Tuning an antibody against elongation factor Tu

The target is listed as elongation factor Tu from Enterobacterales, and the sequence used may cover a single domain. Its site spans strands, loops and a stretch of helix, mixing charged side chains with aromatic and aliphatic ones.

Target sequence: MKKAYTTITLFKTELGGRKSPIISARYYGCPLFFESPKELTSHGFDCRMLINEAGVDIYPGESKDNIPIIFLSPDEVFPYLKVGTSFDMWENGYIGKGVITKI

The starting antibody Fv: VH: QITLKESGPTLVKPTQTLTLTCTFSGFSHSLSYFTNSWIRQPPGKALEWLASIGLGDFNYYNPSLKSRLTVTKDTSKNQVVLTMTNMDPVDTATYYCARMYRYYLAYWGQGTLVTVSS VL: DIQMTQSPSSLSTSVGDRVTITCRASQDIYDFLAWYQQKPGKAPKLLIYDASILQSGVASRFSGSGSGTDFTFTISSLQPEDVATYFCQQHLLHLMTFGQGTKLEIK

Every structure and binding outcome here is computed, and nothing is measured. Numbering runs sequentially along each chain. Antibody residues are marked heavy or light, and unmarked residues belong to the target. Each step modifies the current lead, initially the starting design.

What verdict describes the effect of heavy Y33→E + heavy R102→L + light L93→W + light H94→R on binding?

Prediction: Decline, and a large one. In the lead, heavy Y33 rests on W90, heavy R102 grazes Y27, light L93 lies against M1 and P74, and light H94 hydrogen-bonds to D46 and the L72 backbone. The variant has no reliable pose, so no single change can be blamed, and the lead stays.

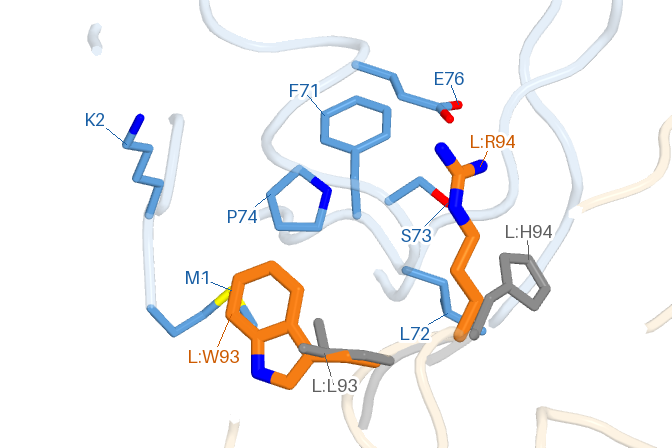
Light H94→R and light L93→W are overlaid on the lead's pose near M1, L72 and P74, with old side chains gray, new ones orange and target residues blue. Dashes in these pictures mark polar contacts in a single prediction; the discussion ignores those that don't recur across predictions.

Is my colleague right that heavy Y60→R makes a poorer binder?

Prediction: Yes, far poorer. The tyrosine, in CDR-H2, only brushes H43, G44, D46 and S73. Arginine gains a hydrogen bond to S73 and a salt bridge with E76, while heavy Y103 loses its hydrogen bond to D46. That trade does not readily explain so large a fall. The lead is unchanged.

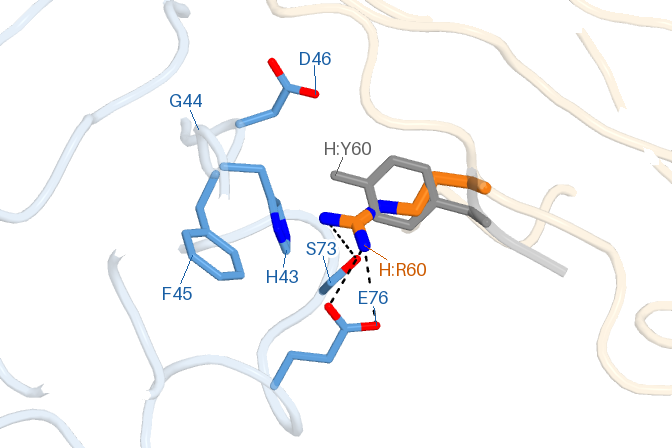
Heavy Y60→R is shown with H43, D46, S73 and E76.

Does heavy Y33→D + heavy R102→Y + light F32→I + light L93→I hold the target more firmly than the current lead?

Prediction: No, about as firmly. Heavy D33 gives up W90 and merely grazes N92, while heavy Y102 finds no lasting contact. Light I32 still meets Y27 and R48, and light I93 keeps P74 but loses M1. Light D31 gains a hydrogen bond to Y27 as light H91 loses one to R48. Gains and losses may cancel, and the changes are not kept.

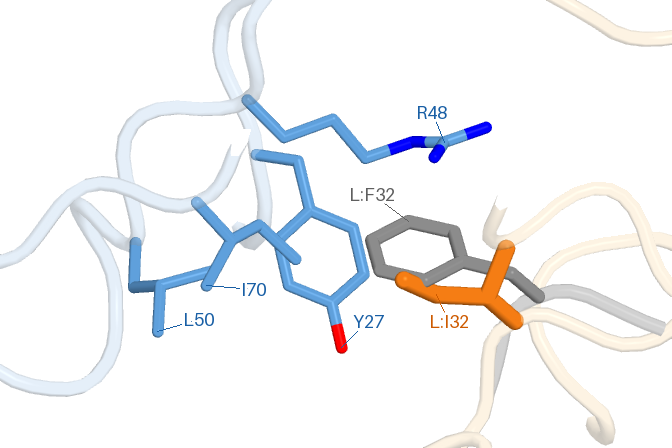
Light F32→I is shown with Y27, R48, L50 and I70.

What happens to affinity with heavy F58→E?

Prediction: It falls. This CDR-H2 position touches H43 before and after, but glutamate brings a negative charge close to D46. Repulsion is a likely cause, though light Y30 also loses contact with M1. The phenylalanine stays.

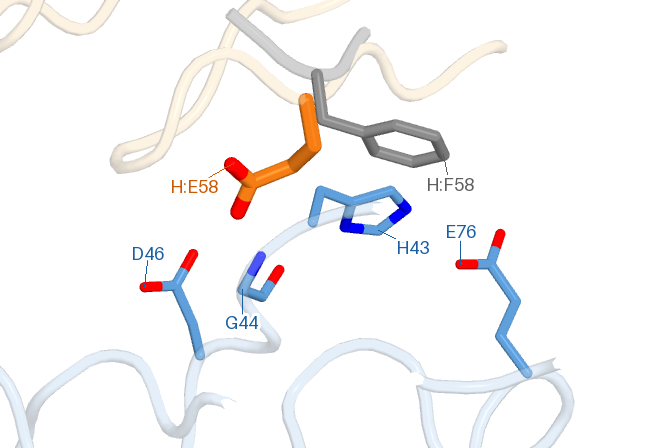
Heavy F58→E is shown with H43, G44, D46 and E76.

Is the light F32→L variant a weaker or stronger partner?

Prediction: Much weaker, it appears. The CDR-L1 phenylalanine lies against Y27 and R48, and with leucine the complex cannot be placed reliably. An aromatic ring suits such neighbours, yet isoleucine is tolerated among the changes of step 3, so ring loss alone is an incomplete explanation. The lead stands.

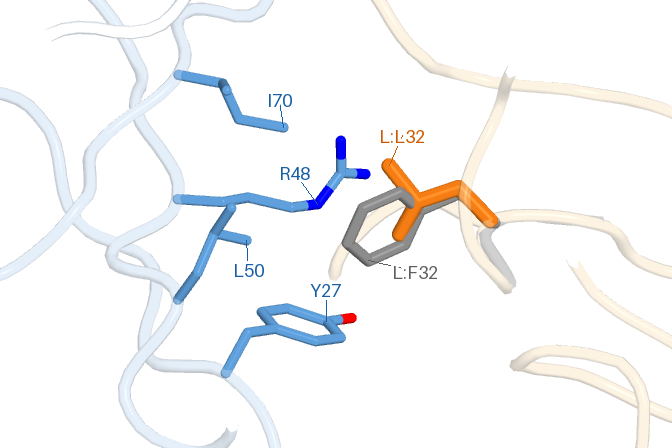
Light F32→L is overlaid on the lead's pose beside Y27 and R48.

How is binding affected by light L93→G?

Prediction: Negatively. Leucine in CDR-L3 covers the nonpolar M1 and P74, whereas glycine only skims L72. Heavy L55 gains contact with the target's F33, but R26 loses its salt bridge with light D31 and its packing against light D50. Lost hydrophobic contact and a looser loop may both contribute, and leucine stays.

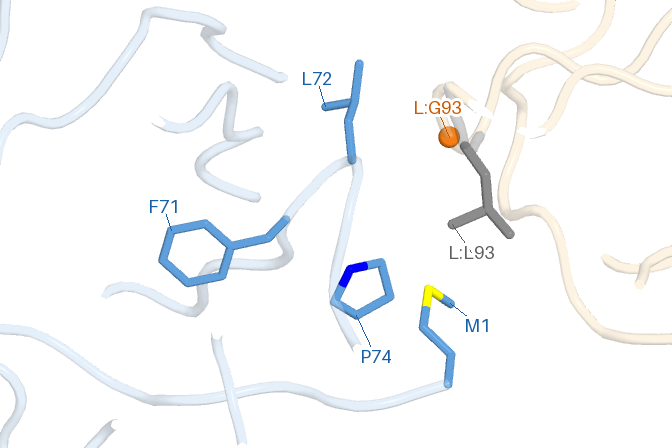
Light L93→G is shown with M1, L72 and P74.

Which word sums up binding after heavy L55→K + heavy F58→Y + light Y30→W + light H94→F?

Prediction: Decline, and steeply so. In the lead, heavy L55 meets P31, heavy F58 meets H43, light Y30 covers M1 and L50, and light H94 bonds to D46. Phenylalanine cannot supply that side-chain hydrogen bond, but without a dependable pose the cause remains open. Nothing carries forward.

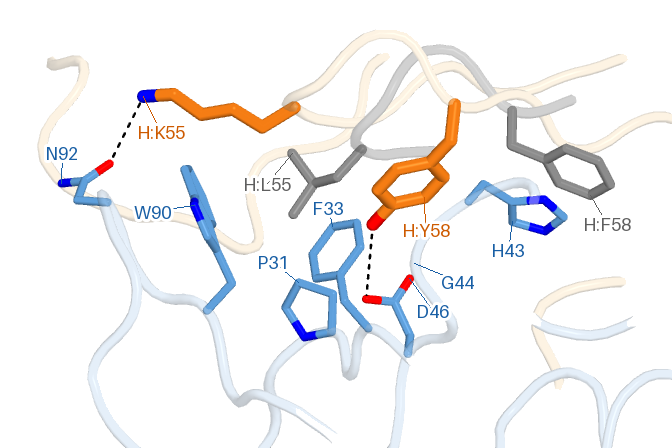
Heavy F58→Y and heavy L55→K are shown with P31, H43, D46 and W90.

A colleague expects heavy S32→R + heavy F58→W + light Y30→W + light H91→A to weaken binding. Would you agree?

Prediction: Yes, it weakens greatly. Heavy S32 has no lasting contact in the lead, while light H91 hydrogen-bonds to R48. The set removes that histidine and adds bulk elsewhere, including beside H43 and M1. Either could hurt, but no trustworthy pose emerges to decide, and the lead holds.

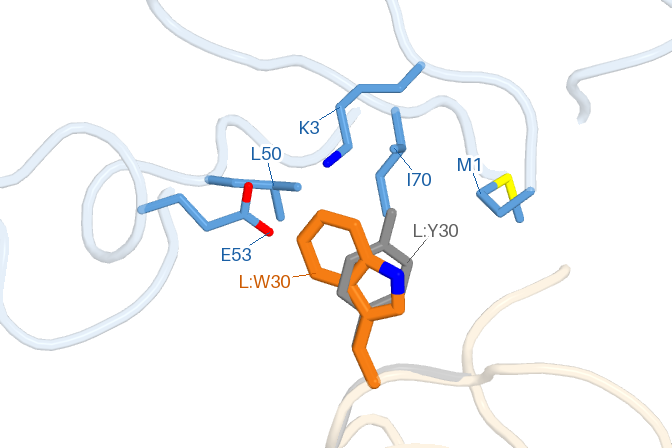
Light Y30→W is overlaid on the lead's pose near M1, L50 and I70.

Is the target bound more firmly after heavy R102→L + light Y30→V + light L92→G + light L93→R?

Prediction: No, less firmly. Heavy L102 settles against Y27 and gains a backbone hydrogen bond to R48, and light R93 retains M1 and P74. However, light V30 loses L50, and light G92 loses both M1 and its backbone bond to R48. The bond from light H94 to D46 also goes. The losses seem to outweigh the gains, and the set is dropped.

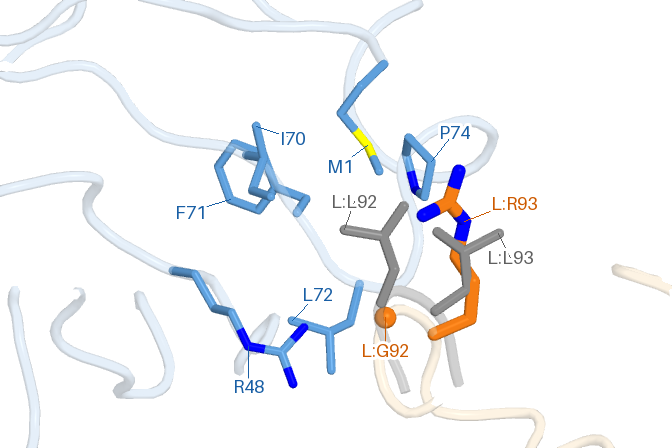
Light L93→R and light L92→G are shown with M1, R48, L72 and P74.

How does affinity respond to heavy Y60→N + heavy Y103→D + light F32→E + light L92→S?

Prediction: It falls sharply. Heavy Y103, in CDR-H3, lies across D46, R48 and L72, and light F32 and light L92 also engage R48. Acids might seem suited to that arginine, but these changes remove broad packing surfaces and could put like charge near D46. With no reliable pose, this remains conjecture. The lead stays.

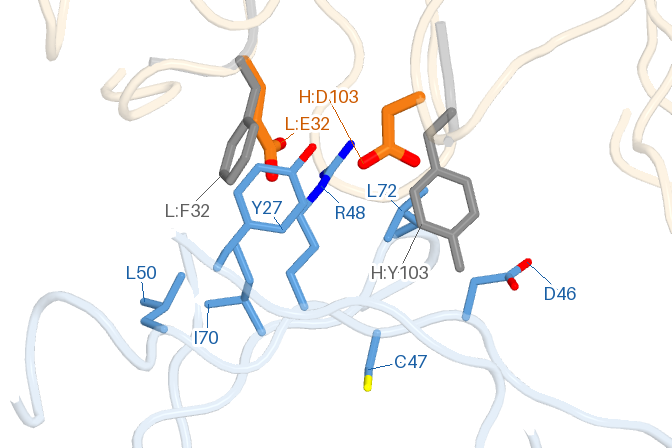
Heavy Y103→D and light F32→E are overlaid on the lead's pose near Y27, D46, R48 and L72.

Does heavy S32→L + heavy Y103→Q + light D28→M + light L93→F make a stronger or weaker partner?

Prediction: Weaker, it appears. Heavy L32 stays unengaged, light M28 reaches M1, and light F93 spreads over F71, L72 and P74. Heavy Q103 keeps L72 and hydrogen-bonds to R48, but lacks the ring's packing against D46 and R48. R48 also loses a bond to light H91 and ends up near the positive heavy R102. That disturbance may outweigh the added packing, and the set is not kept.

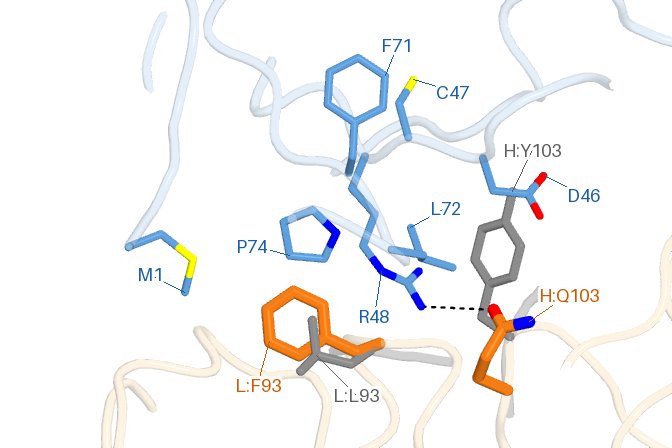
Heavy Y103→Q and light L93→F are shown with D46, R48, F71, L72 and P74.

What do heavy S32→L + heavy F58→N + heavy Y103→I + light F32→M do to binding?

Prediction: They harm it severely. The rings facing H43, Y27 and the patch of D46, R48 and L72 all disappear together. Their flat surfaces may be hard to replace at once, though the variant gives no dependable structure to check. The lead is retained.

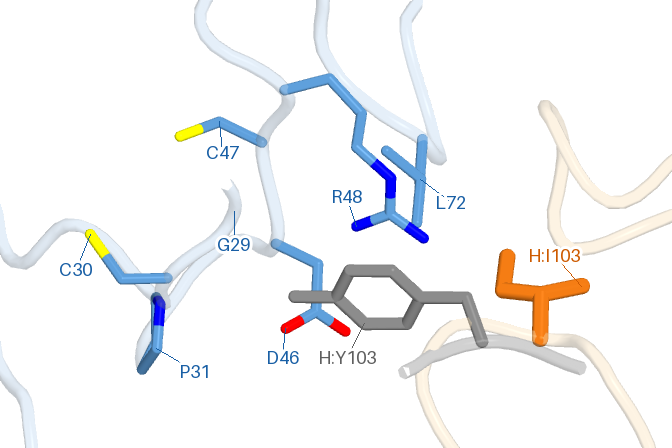
Heavy Y103→I is shown with G29, D46, R48 and L72.

What is the consequence of heavy Y103→G?

Prediction: Decline. Glycine only grazes L72, giving up the tyrosine's packing and its hydrogen bond to D46. Heavy Y60 now rests on S73 and heavy R102 gains a backbone bond to R48, apparently without making up the loss. This isolated change suggests that filling the space matters, and it is not adopted.

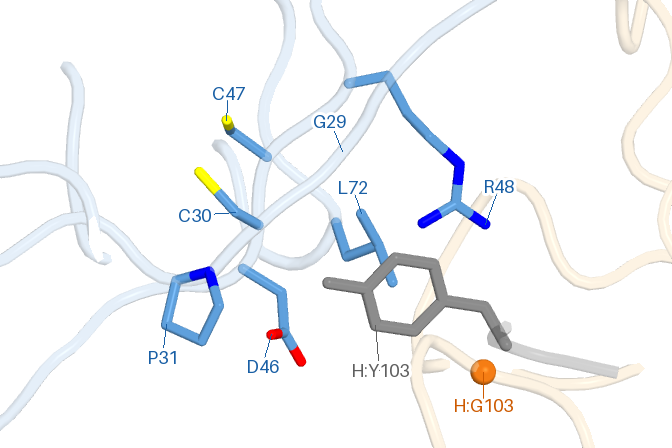
Heavy Y103→G is shown with G29, D46, R48 and L72.

Is it true, as my colleague thinks, that light D50→T binds more poorly than the current lead?

Prediction: Yes, by a wide margin. This CDR-L2 aspartate forms a salt bridge with R26 and a hydrogen bond to Y27. Threonine is neutral and branched, and probably cannot reproduce that arrangement, although its pose is too uncertain to tell. Aspartate stays.

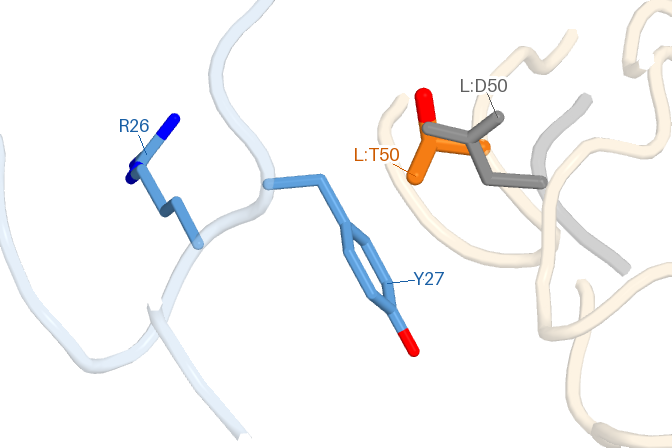
Light D50→T is shown with R26 and Y27.

Would light H94→S leave the target more firmly bound?

Prediction: No, less firmly. Serine preserves the backbone-to-backbone hydrogen bond with L72 and adds a further bond to that backbone, but loses the histidine's packing and hydrogen bond at D46. Reaching D46 seems to be an important job for this CDR-L3 residue, and histidine remains.

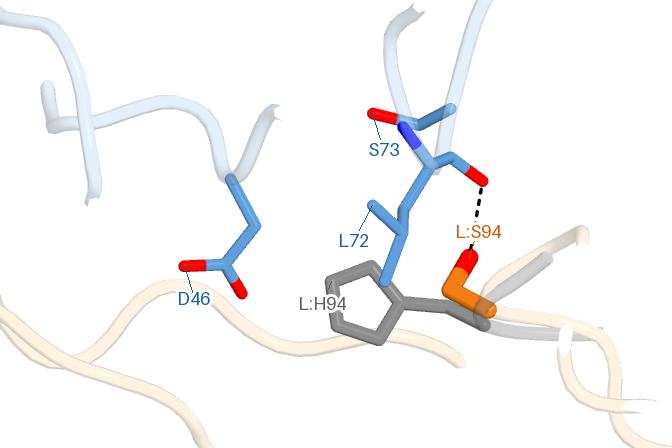
Light H94→S is shown with D46, L72 and S73.

Which way does affinity move with heavy Y33→I + heavy Y103→F + light Y30→L + light D31→E?

Prediction: It rises, and this variant becomes the current lead. Heavy F103 keeps the ring against D46, R48 and L72 without the hydroxyl's bond, while heavy L55 gains a backbone hydrogen bond to D46. Heavy I33 leaves W90, light L30 keeps M1 but loses L50, and light E31 lacks the salt bridge with R26. These contacts, mostly losses, do not clearly explain the gain, and no single change can claim it.

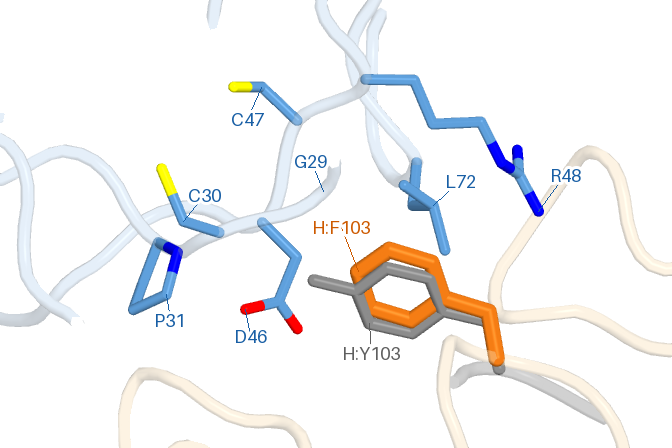
Heavy Y103→F is shown with G29, D46, R48 and L72.

On this lead, does heavy Y60→R give a weaker or stronger partner?

Prediction: Stronger, it appears, and the change is kept. Where tyrosine only brushes S73 and E76, arginine hydrogen-bonds to H43 and lies against E76 in a salt bridge. The pose shifts, so that in CDR-H1 heavy S32 bonds to D46, and heavy I33 meets G44 and makes a backbone bond to D46. Heavy L55 releases P31 and D46. The same change fares far worse in step 2 despite also reaching E76, so its value seems to depend on the surrounding residues allowing this rearrangement.

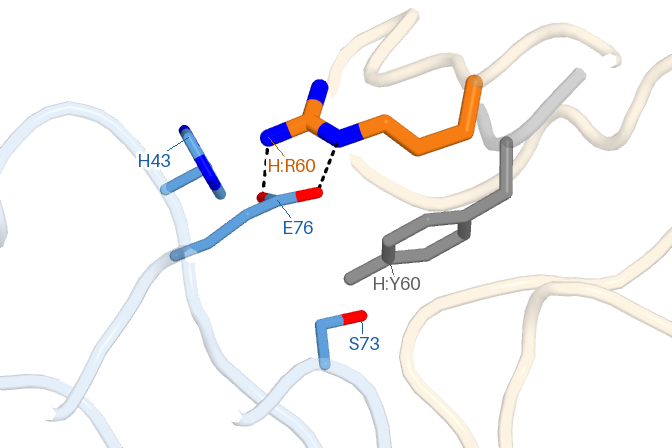
Heavy Y60→R is shown with H43, S73 and E76.

The best design overall carries heavy Y33→I + heavy Y60→R + heavy Y103→F + light Y30→L + light D31→E. It is predicted to bind far better than the start, with a confidently modelled interface.

Final sequence: VH: QITLKESGPTLVKPTQTLTLTCTFSGFSHSLSIFTNSWIRQPPGKALEWLASIGLGDFNRYNPSLKSRLTVTKDTSKNQVVLTMTNMDPVDTATYYCARMYRFYLAYWGQGTLVTVSS VL: DIQMTQSPSSLSTSVGDRVTITCRASQDILEFLAWYQQKPGKAPKLLIYDASILQSGVASRFSGSGSGTDFTFTISSLQPEDVATYFCQQHLLHLMTFGQGTKLEIK

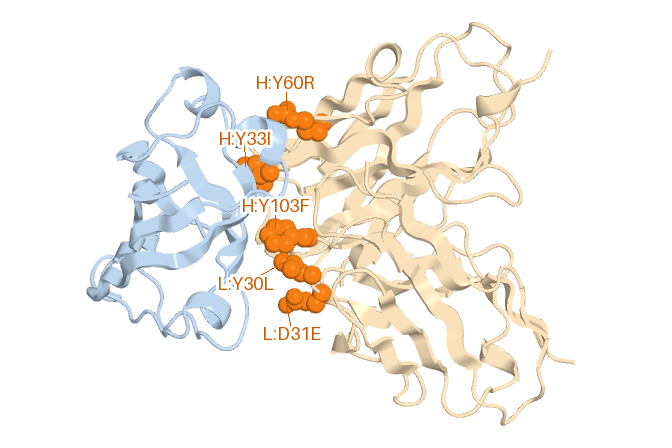
The whole final complex is shown with the target pale blue, the binder pale orange and side chains that differ from the start as orange spheres.

So what does this target want from a binder? The predictions favor an interface centred on D46, R48 and L72. An aromatic ring at heavy 103 covers that patch and needs no hydroxyl in the final setting. Light H94 and heavy S32 offer hydrogen bonds to D46, while light H91 and light L92 bond to R48. Light F32 lies against Y27 and R48, and light D50 bonds to Y27.

Around that centre, they favor nonpolar side chains at light 30 and light 92 for M1, light 93 for P74, heavy 33 for G44 and heavy 55 for W90, with phenylalanine at heavy 58 against H43. Arginine at heavy 60 pairs with E76, but helps only once the changes of step 16 are present.

The predictions disfavor an acid near D46, glycine in place of a packing side chain, leucine at light 32, and the replacements tried at light D50 and light H94. They also show that a change that hurts one design can be worth trying again in another.